User: The target is a DUF5659 domain-containing protein from Leifsonia sp. 71-9.

Target sequence: MTRQEALDIMQNEDLEQFAFFGLPYHPNRVLIYKRGAQWIVENTDERAAPGATRTFVSEEGALDLFVERLRLSAVE

Starting antibody Fv, numbered sequentially along each chain (H: heavy, L: light): VH: QVQLVQSGGGVVQPRRSLRLSCAASGFTFSDSYMHWVRQAPGKGLEWVAVIKRNENKKYYADSVKGRFTVSRDNSKNTLYLQMNSLRAEDTSVYYCARVPVDDIFGFPIWRVLGTWGQGTLVTVSS VL: QPVLTQPPSASGSPGQRVTISCSGSSSNIGRLDVNWYQQLPGTAPKLLIYSDYLRPSGVPDRFSGSKSGTSASLAISGLQSEDEAVYYCAAGDISRKGTVVFGGGTKLTVL

The two are predicted to dock like this:
């Protein structure tokens, strides 16, 4: 999905509180950021330790997973 | 530079209405979430309302729900607060505030009040 | 009846370190970010600390934030006379969408 589509979903579903955008790591978040040529999506636990790391060559693929994980956080 | 310039305050009788305005400049207004926060004379800060990027997502404090309406005109870069059925306890300085966005995506740094307007006094008095 | 609890006042001498506490619950400080605002006399509040401990550009590093459990703390080192202000903690609350909850404010006096 595009940035605009992700923004619309985050706004309409109240997902912003589960998101974070890089360093320093923050606890209990779904993260999305760029490292070199790749996009990283990962989750942090209560200690801000990163896990479930996935890498993407495209921003759109990263945003797809990012929004999927935000929606999972909102159910739990 | 981000600026929020407020207008529309004044003295008003109970049960009357007033509309506050907050004119924005120095950022892409249509991308930002906006809040209203008030402060009664000599008292602390009280959150009033939030509006997201458009009219579809708004939330209100219980103390104003049903009486106040937050709105925005993205073509005029202006935030509004319509205050109906005013009461003495609504007497406050009213602040508008902008939620900042991250540098990479432009996504909101949610519930952070990064830039504040100068405040507008509303006095509800007989 | 602020949702977050702060001491109503604090004081220190120039050059000293002062801390201001903020106590909340598992639905706010325990789950979500704490932000701090400084309000100088007769002015609008200003963002001082966000995301528990991050400083916006232009805020000196003598201001620091921390959080443990359901409590947060603002520390001011090297206290200066211009630090005399009211300090508010704030957070979201997972039980109330869109809400920002504030502390009652702490009036800091520099002696």

All structures and outcomes here are computed predictions, not measurements.

Tell me what L:p.Leu54Asn does to affinity for the target.

Reply: It leaves predicted affinity about unchanged. In CDR-L2, L:Leu54 rests against target Pro24, whereas asparagine hydrogen-bonds to the backbone of target Leu23. The polar contact seems a fair exchange for the nonpolar one, and the parent sequence stays.

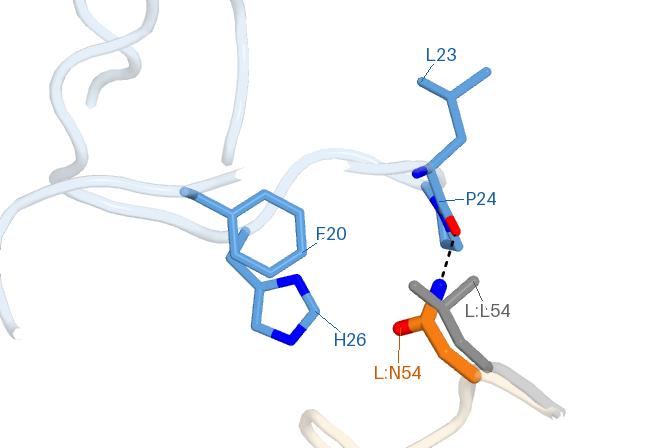
L:p.Leu54Asn near target Leu23 and Pro24, with the old side chain gray, the new one orange and target residues blue. In every panel, a dashed line is a polar contact in that particular model; the discussion ignores those that don't recur across predictions.

User: Say what H:p.Ile104Glu does to the interaction with the target.

Reply: Nothing notable; the modelled interaction holds. This CDR-H3 residue keeps its backbone hydrogen bond to target Arg3, while glutamate adds a salt bridge there and touches target Lys34. The cost of stripping water from the carboxylate may cancel that gain. The replacement is not kept.

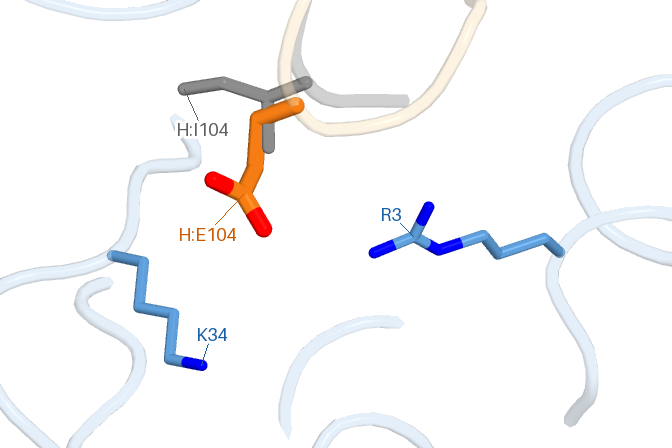
H:p.Ile104Glu with target Arg3 and Lys34.

User: In the computational model, does H:p.Ile109Tyr tighten or loosen the complex?

Reply: It tightens the modelled complex. H:Ile109 in CDR-H3 has no consistent partner, but tyrosine reaches Phe21 in a target loop. Aromatic packing probably explains the gain, which comes even though L:Lys97 loses its salt bridge to target Asp14. This variant becomes the parent sequence.

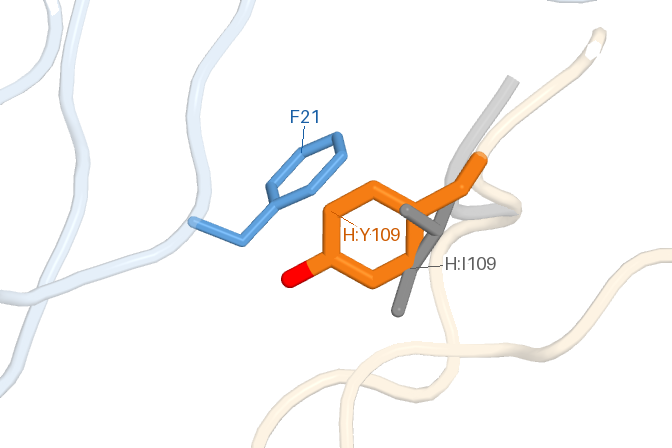
H:p.Ile109Tyr with target Phe21.

User: If H:p.Phe105Leu and H:p.Arg111Gln went into the binder, would the complex be more or less stable?

Reply: More stable, by prediction. Within CDR-H3, leucine preserves phenylalanine's packing against target Arg3, Ile32 and Trp39, while glutamine gives up arginine's hydrogen bond to target Gln17. Elsewhere, H:Asn54 bonds to target Gln11 and the L:Lys97 salt bridge returns. The smaller leucine may fit more comfortably, but neither replacement can be credited alone. Both enter the parent sequence.

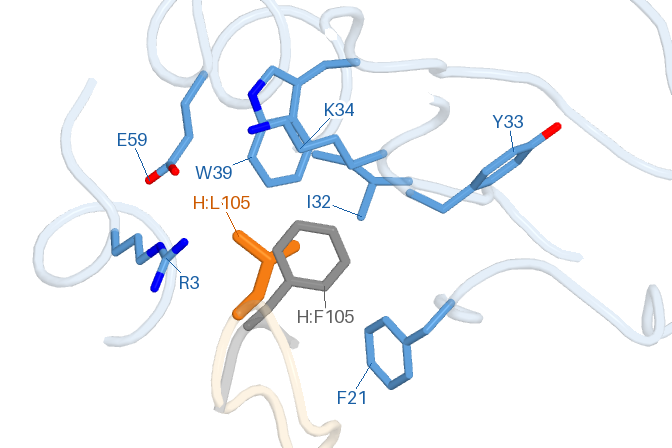
H:p.Phe105Leu with target Arg3, Ile32 and Trp39.

User: Is binding lost with H:p.Tyr33Arg and H:p.Tyr59Ala?

Reply: Yes, predicted binding declines sharply. H:Tyr33 in CDR-H1 lies against target Gln11 and Glu16 and hydrogen-bonds to the latter; arginine offers only a salt bridge to that glutamate. In CDR-H2, alanine loses the hydrogen bond and packing that H:Tyr59 makes with target Asp14. H:Lys52 and H:Lys57 also lose salt bridges to target Glu16 and Asp14, respectively, suggesting that the pair disrupts a whole polar network. Neither is kept.

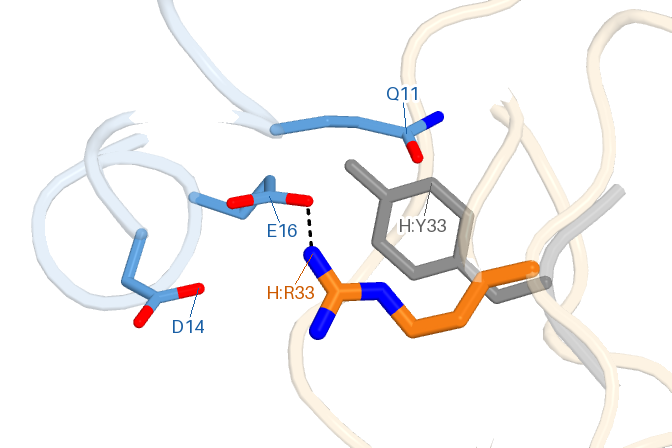
H:p.Tyr33Arg with target Gln11, Asp14 and Glu16.

User: Are H:p.Arg53Lys and H:p.Asp102Val expected to increase affinity?

Reply: No; a decrease is expected. In CDR-H2, lysine retains arginine's salt bridge to target Asp8 and backbone hydrogen bond to target Gln11, but no longer leans on target Leu7. Valine in CDR-H3 touches target Phe21 as aspartate does, while H:Leu105 loses contact with target Ile32. Reduced packing may be the cost, though either replacement could be responsible. The parent sequence stays.

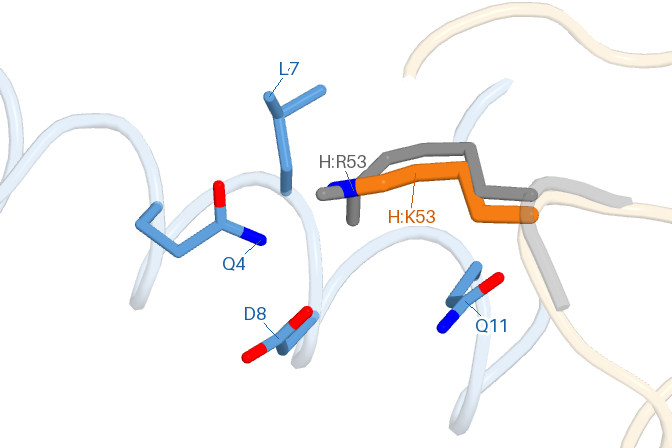
H:p.Arg53Lys with target Leu7, Asp8 and Gln11.

User: Tell me what H:p.Tyr33Phe does to affinity.

Reply: It lowers predicted affinity. The ring still meets target Glu16, but the hydrogen bond to it disappears, along with packing on target Gln11. Since only the hydroxyl is removed, that group appears to matter, probably as a donor to the carboxylate. Tyrosine stays.

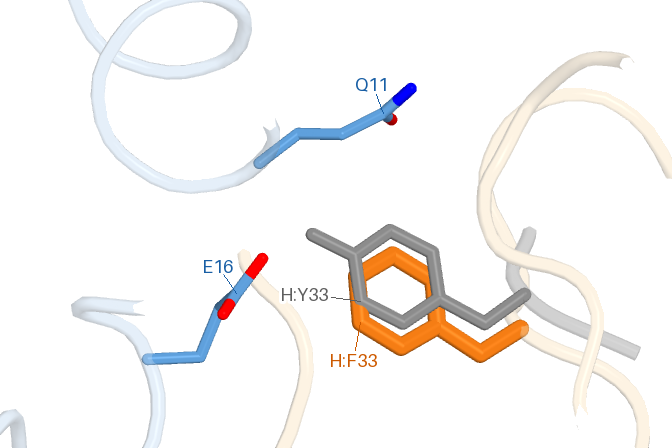
H:p.Tyr33Phe with target Gln11 and Glu16.

User: Say what H:p.Asp102Asn does to the interaction.

Reply: The predicted interaction holds about steady. Aspartate and the similarly shaped asparagine both sit against target Phe21, so the negative charge seems dispensable here. The parent sequence is unchanged.

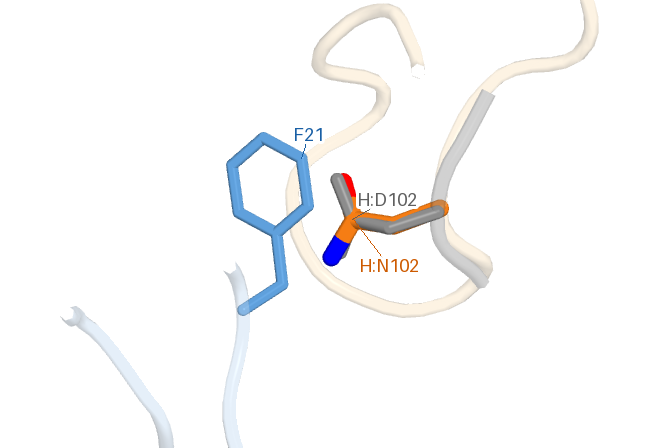
H:p.Asp102Asn with target Phe21.

User: In the model, do H:p.Pro100Leu and L:p.Leu32Arg tighten or loosen the complex?

Reply: They tighten the modelled complex. L:Leu32 in CDR-L1 only grazes target Gln17, whereas the longer, polar arginine hydrogen-bonds to it. Neither proline nor leucine at H:100 holds a contact, though removing proline could let CDR-H3 settle differently. H:Phe107 gains packing on target Arg3 and Ala6, and H:Asp31 bonds to target Gln4. The two contributions cannot be separated, and both replacements join the parent sequence.

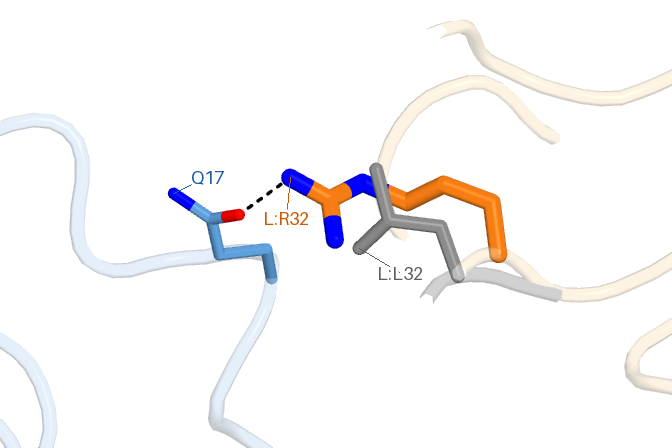
L:p.Leu32Arg with target Gln17.

User: With H:p.Phe107Gly, would the complex be more or less stable?

Reply: Far less stable in the prediction. This CDR-H3 phenylalanine nestles among the target's helical Arg3, Ala6, Leu7, Met10, Leu63 and Phe66, and its loop residue Phe21. Glycine merely brushes target Leu7 and Phe21. It probably leaves a largely hydrophobic pocket empty and makes the binder loop floppier. Phenylalanine stays.

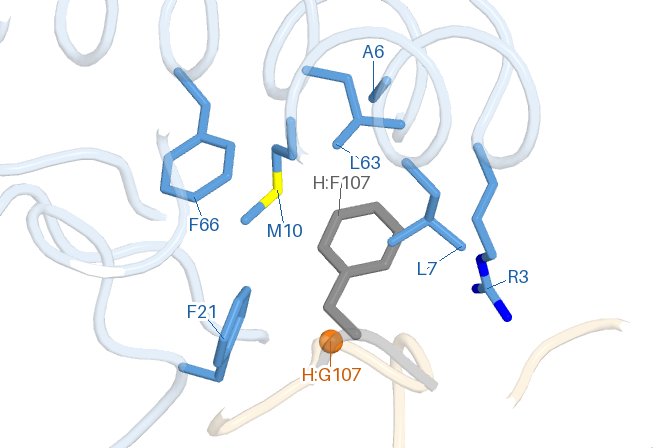
H:p.Phe107Gly with target Arg3, Ala6, Leu7, Met10, Phe21, Leu63 and Phe66.

User: Is binding lost with L:p.Ser51Asp?

Reply: Yes, modelled binding declines. Both serine and aspartate at this CDR-L2 position touch target Phe20, so the contacts do not explain the drop. Placing a charge against a nonpolar ring may be unfavorable. The replacement is dropped.

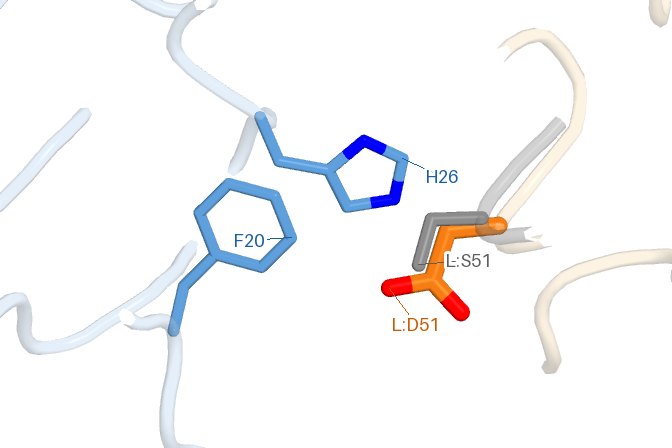
L:p.Ser51Asp with target Phe20 and His26.

User: Is H:p.Lys57Glu expected to increase affinity?

Reply: No; a large decrease is expected. H:Lys57 in CDR-H2 lies along target Gln11 and Asn12, hydrogen-bonds to the latter's backbone and forms a salt bridge with target Asp14. Glutamate loses all this and brings its negative charge near that aspartate, which also loses its bond to H:Tyr59. Repulsion likely compounds the missing contacts. Lysine stays.

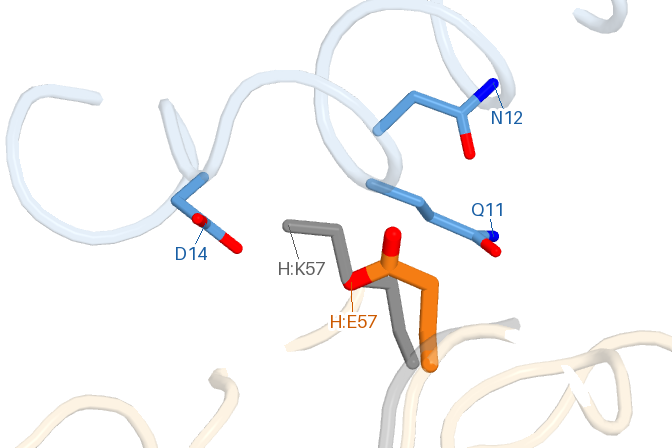
H:p.Lys57Glu with target Gln11, Asn12 and Asp14.

User: Tell me what H:p.Asp31Gln and H:p.Tyr33Leu do to affinity.

Reply: They lower predicted affinity. In CDR-H1, glutamine keeps aspartate's contacts with target Gln4 and Leu7 and adds a backbone hydrogen bond to target Gln11. Leucine still touches that residue but loses tyrosine's packing and hydrogen bond with target Glu16. This resembles the phenylalanine trial, making leucine the likelier cause, although it is not isolated. Neither is kept.

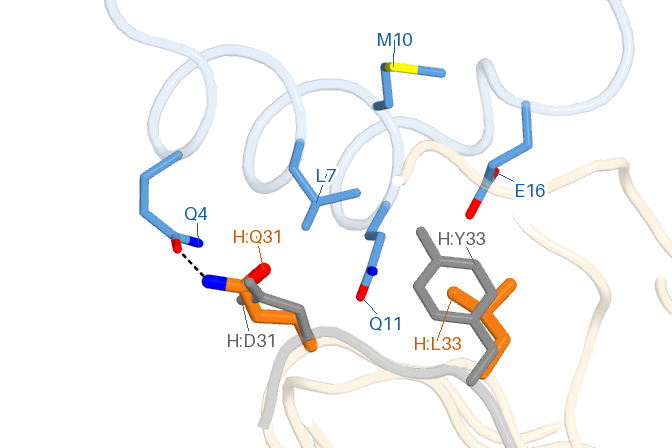
H:p.Asp31Gln and H:p.Tyr33Leu with target Gln4, Leu7, Gln11 and Glu16.

User: Say what H:p.Ile104Glu and H:p.Gln111Trp do to the interaction.

Reply: They greatly loosen the predicted interaction. Glutamate keeps the backbone bond to target Arg3 and packing on target Trp39, and touches target Lys34, this time without a salt bridge. Unlike glutamine, tryptophan reaches target Gln17, but neighboring H:Trp110 loses its contact there. Glutamate alone is neutral in an earlier parent sequence, so crowding by tryptophan is a plausible, unproven cause. Both are dropped.

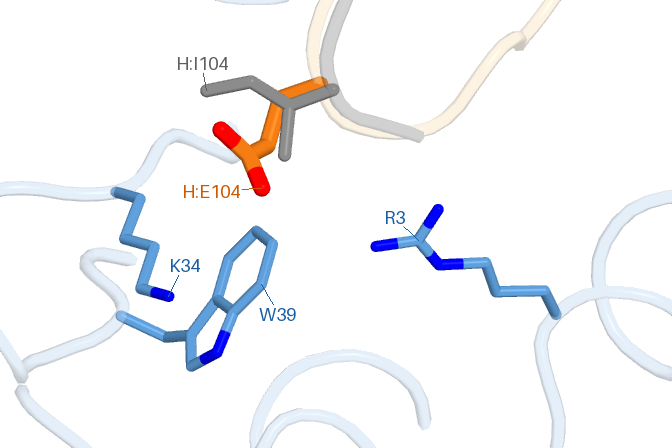
H:p.Ile104Glu with target Arg3, Lys34 and Trp39.

User: In the model, do H:p.Arg53Ser and H:p.Asn54Gln tighten or loosen the complex?

Reply: They loosen the modelled complex. Serine hydrogen-bonds to target Gln11 but loses arginine's salt bridge to target Asp8, bond to target Gln4 and packing along that helix. Next door in CDR-H2, asparagine hardly reaches target Gln11, while glutamine engages it and hydrogen-bonds to target Asp8. These neutral contacts apparently cannot make up for arginine's, though the effects are entangled. The parent sequence stays.

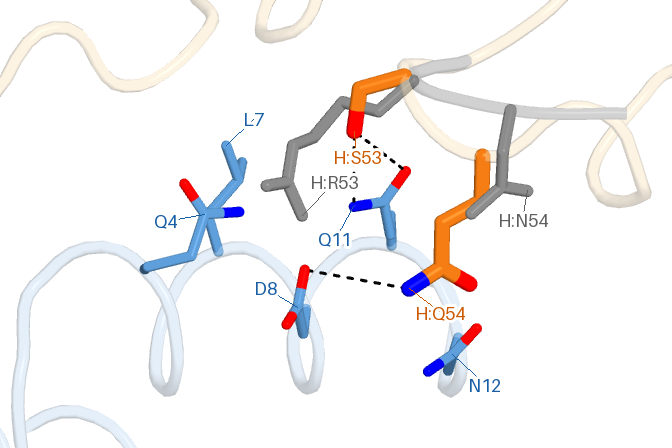
H:p.Arg53Ser and H:p.Asn54Gln with target Gln4, Leu7, Asp8 and Gln11.

User: With H:p.Leu105Trp, would the complex be more or less stable?

Reply: Much less stable, as computed. Tryptophan keeps leucine's contacts with target Arg3, Ile32 and Trp39 and adds target Tyr33 and Leu63, so lost contacts are not the explanation. This site against the target's strands accommodates leucine or phenylalanine, but the larger indole may fit only with strain. Leucine stays.

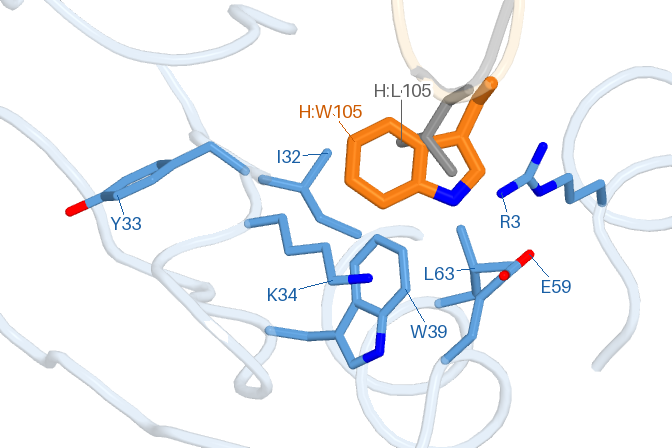
H:p.Leu105Trp with target Arg3, Ile32, Tyr33, Trp39 and Leu63.

User: Is binding lost with H:p.Ile104Gln and H:p.Pro108Trp?

Reply: Yes, predicted binding falls steeply. Glutamine loses isoleucine's backbone bond to target Arg3 and packing on target Trp39. H:Pro108 only skims target Leu7, Glu16 and Phe21, while tryptophan presses against that leucine. H:Leu105 takes over the backbone bond to target Arg3, but both it and H:Phe107 stop packing there. This suggests a rearranged CDR-H3, which either replacement could cause. Neither is kept.

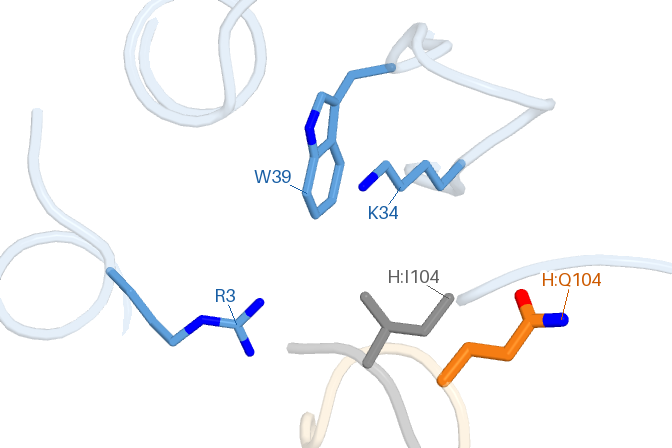
H:p.Ile104Gln with target Arg3, Lys34 and Trp39.

User: Which design is best overall?

Reply: The one carrying H:p.Pro100Leu, H:p.Phe105Leu, H:p.Ile109Tyr, H:p.Arg111Gln and L:p.Leu32Arg. It is predicted to bind far better than the starting antibody, with a confidently modelled interface.

Its sequence is: VH: QVQLVQSGGGVVQPRRSLRLSCAASGFTFSDSYMHWVRQAPGKGLEWVAVIKRNENKKYYADSVKGRFTVSRDNSKNTLYLQMNSLRAEDTSVYYCARVLVDDILGFPYWQVLGTWGQGTLVTVSS VL: QPVLTQPPSASGSPGQRVTISCSGSSSNIGRRDVNWYQQLPGTAPKLLIYSDYLRPSGVPDRFSGSKSGTSASLAISGLQSEDEAVYYCAAGDISRKGTVVFGGGTKLTVL

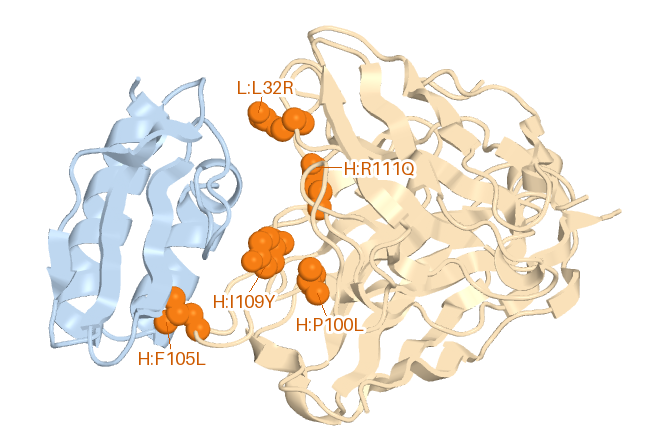
The whole final complex, with the target pale blue, the binder pale orange and side chains that differ from the start as orange spheres.

User: What does this target want from a binder?

Reply: The predictions favor a well-fitted hydrophobic CDR-H3: phenylalanine at H:107 in the pocket around target Leu7, Met10 and Phe21, tyrosine at H:109 against target Phe20 and Phe21, and a moderately sized nonpolar residue such as leucine at H:105.

Around the target's acidic residues, they favor donors and positive charges: the H:Tyr33 hydroxyl for Glu16, H:Lys57 for Asp14 and, on evidence from paired replacements, H:Tyr59 for Asp14 and H:Arg53 for Asp8. They also favor L:Arg32, facing target Gln17, together with H:Leu100. H:Lys52 bridging target Asp14 and Glu16, and L:Asp33 engaging target His26 and Arg29, persist in the model but are untested. Asparagine is tolerated at L:54 or H:102.

The predictions argue against emptying the H:107 pocket, removing the H:Tyr33 hydroxyl, placing acids at H:57 or L:51, and putting tryptophan at H:105, and possibly at H:108 or H:111. Added contacts seem to help only when the side chain fits and its neighbors keep their hold.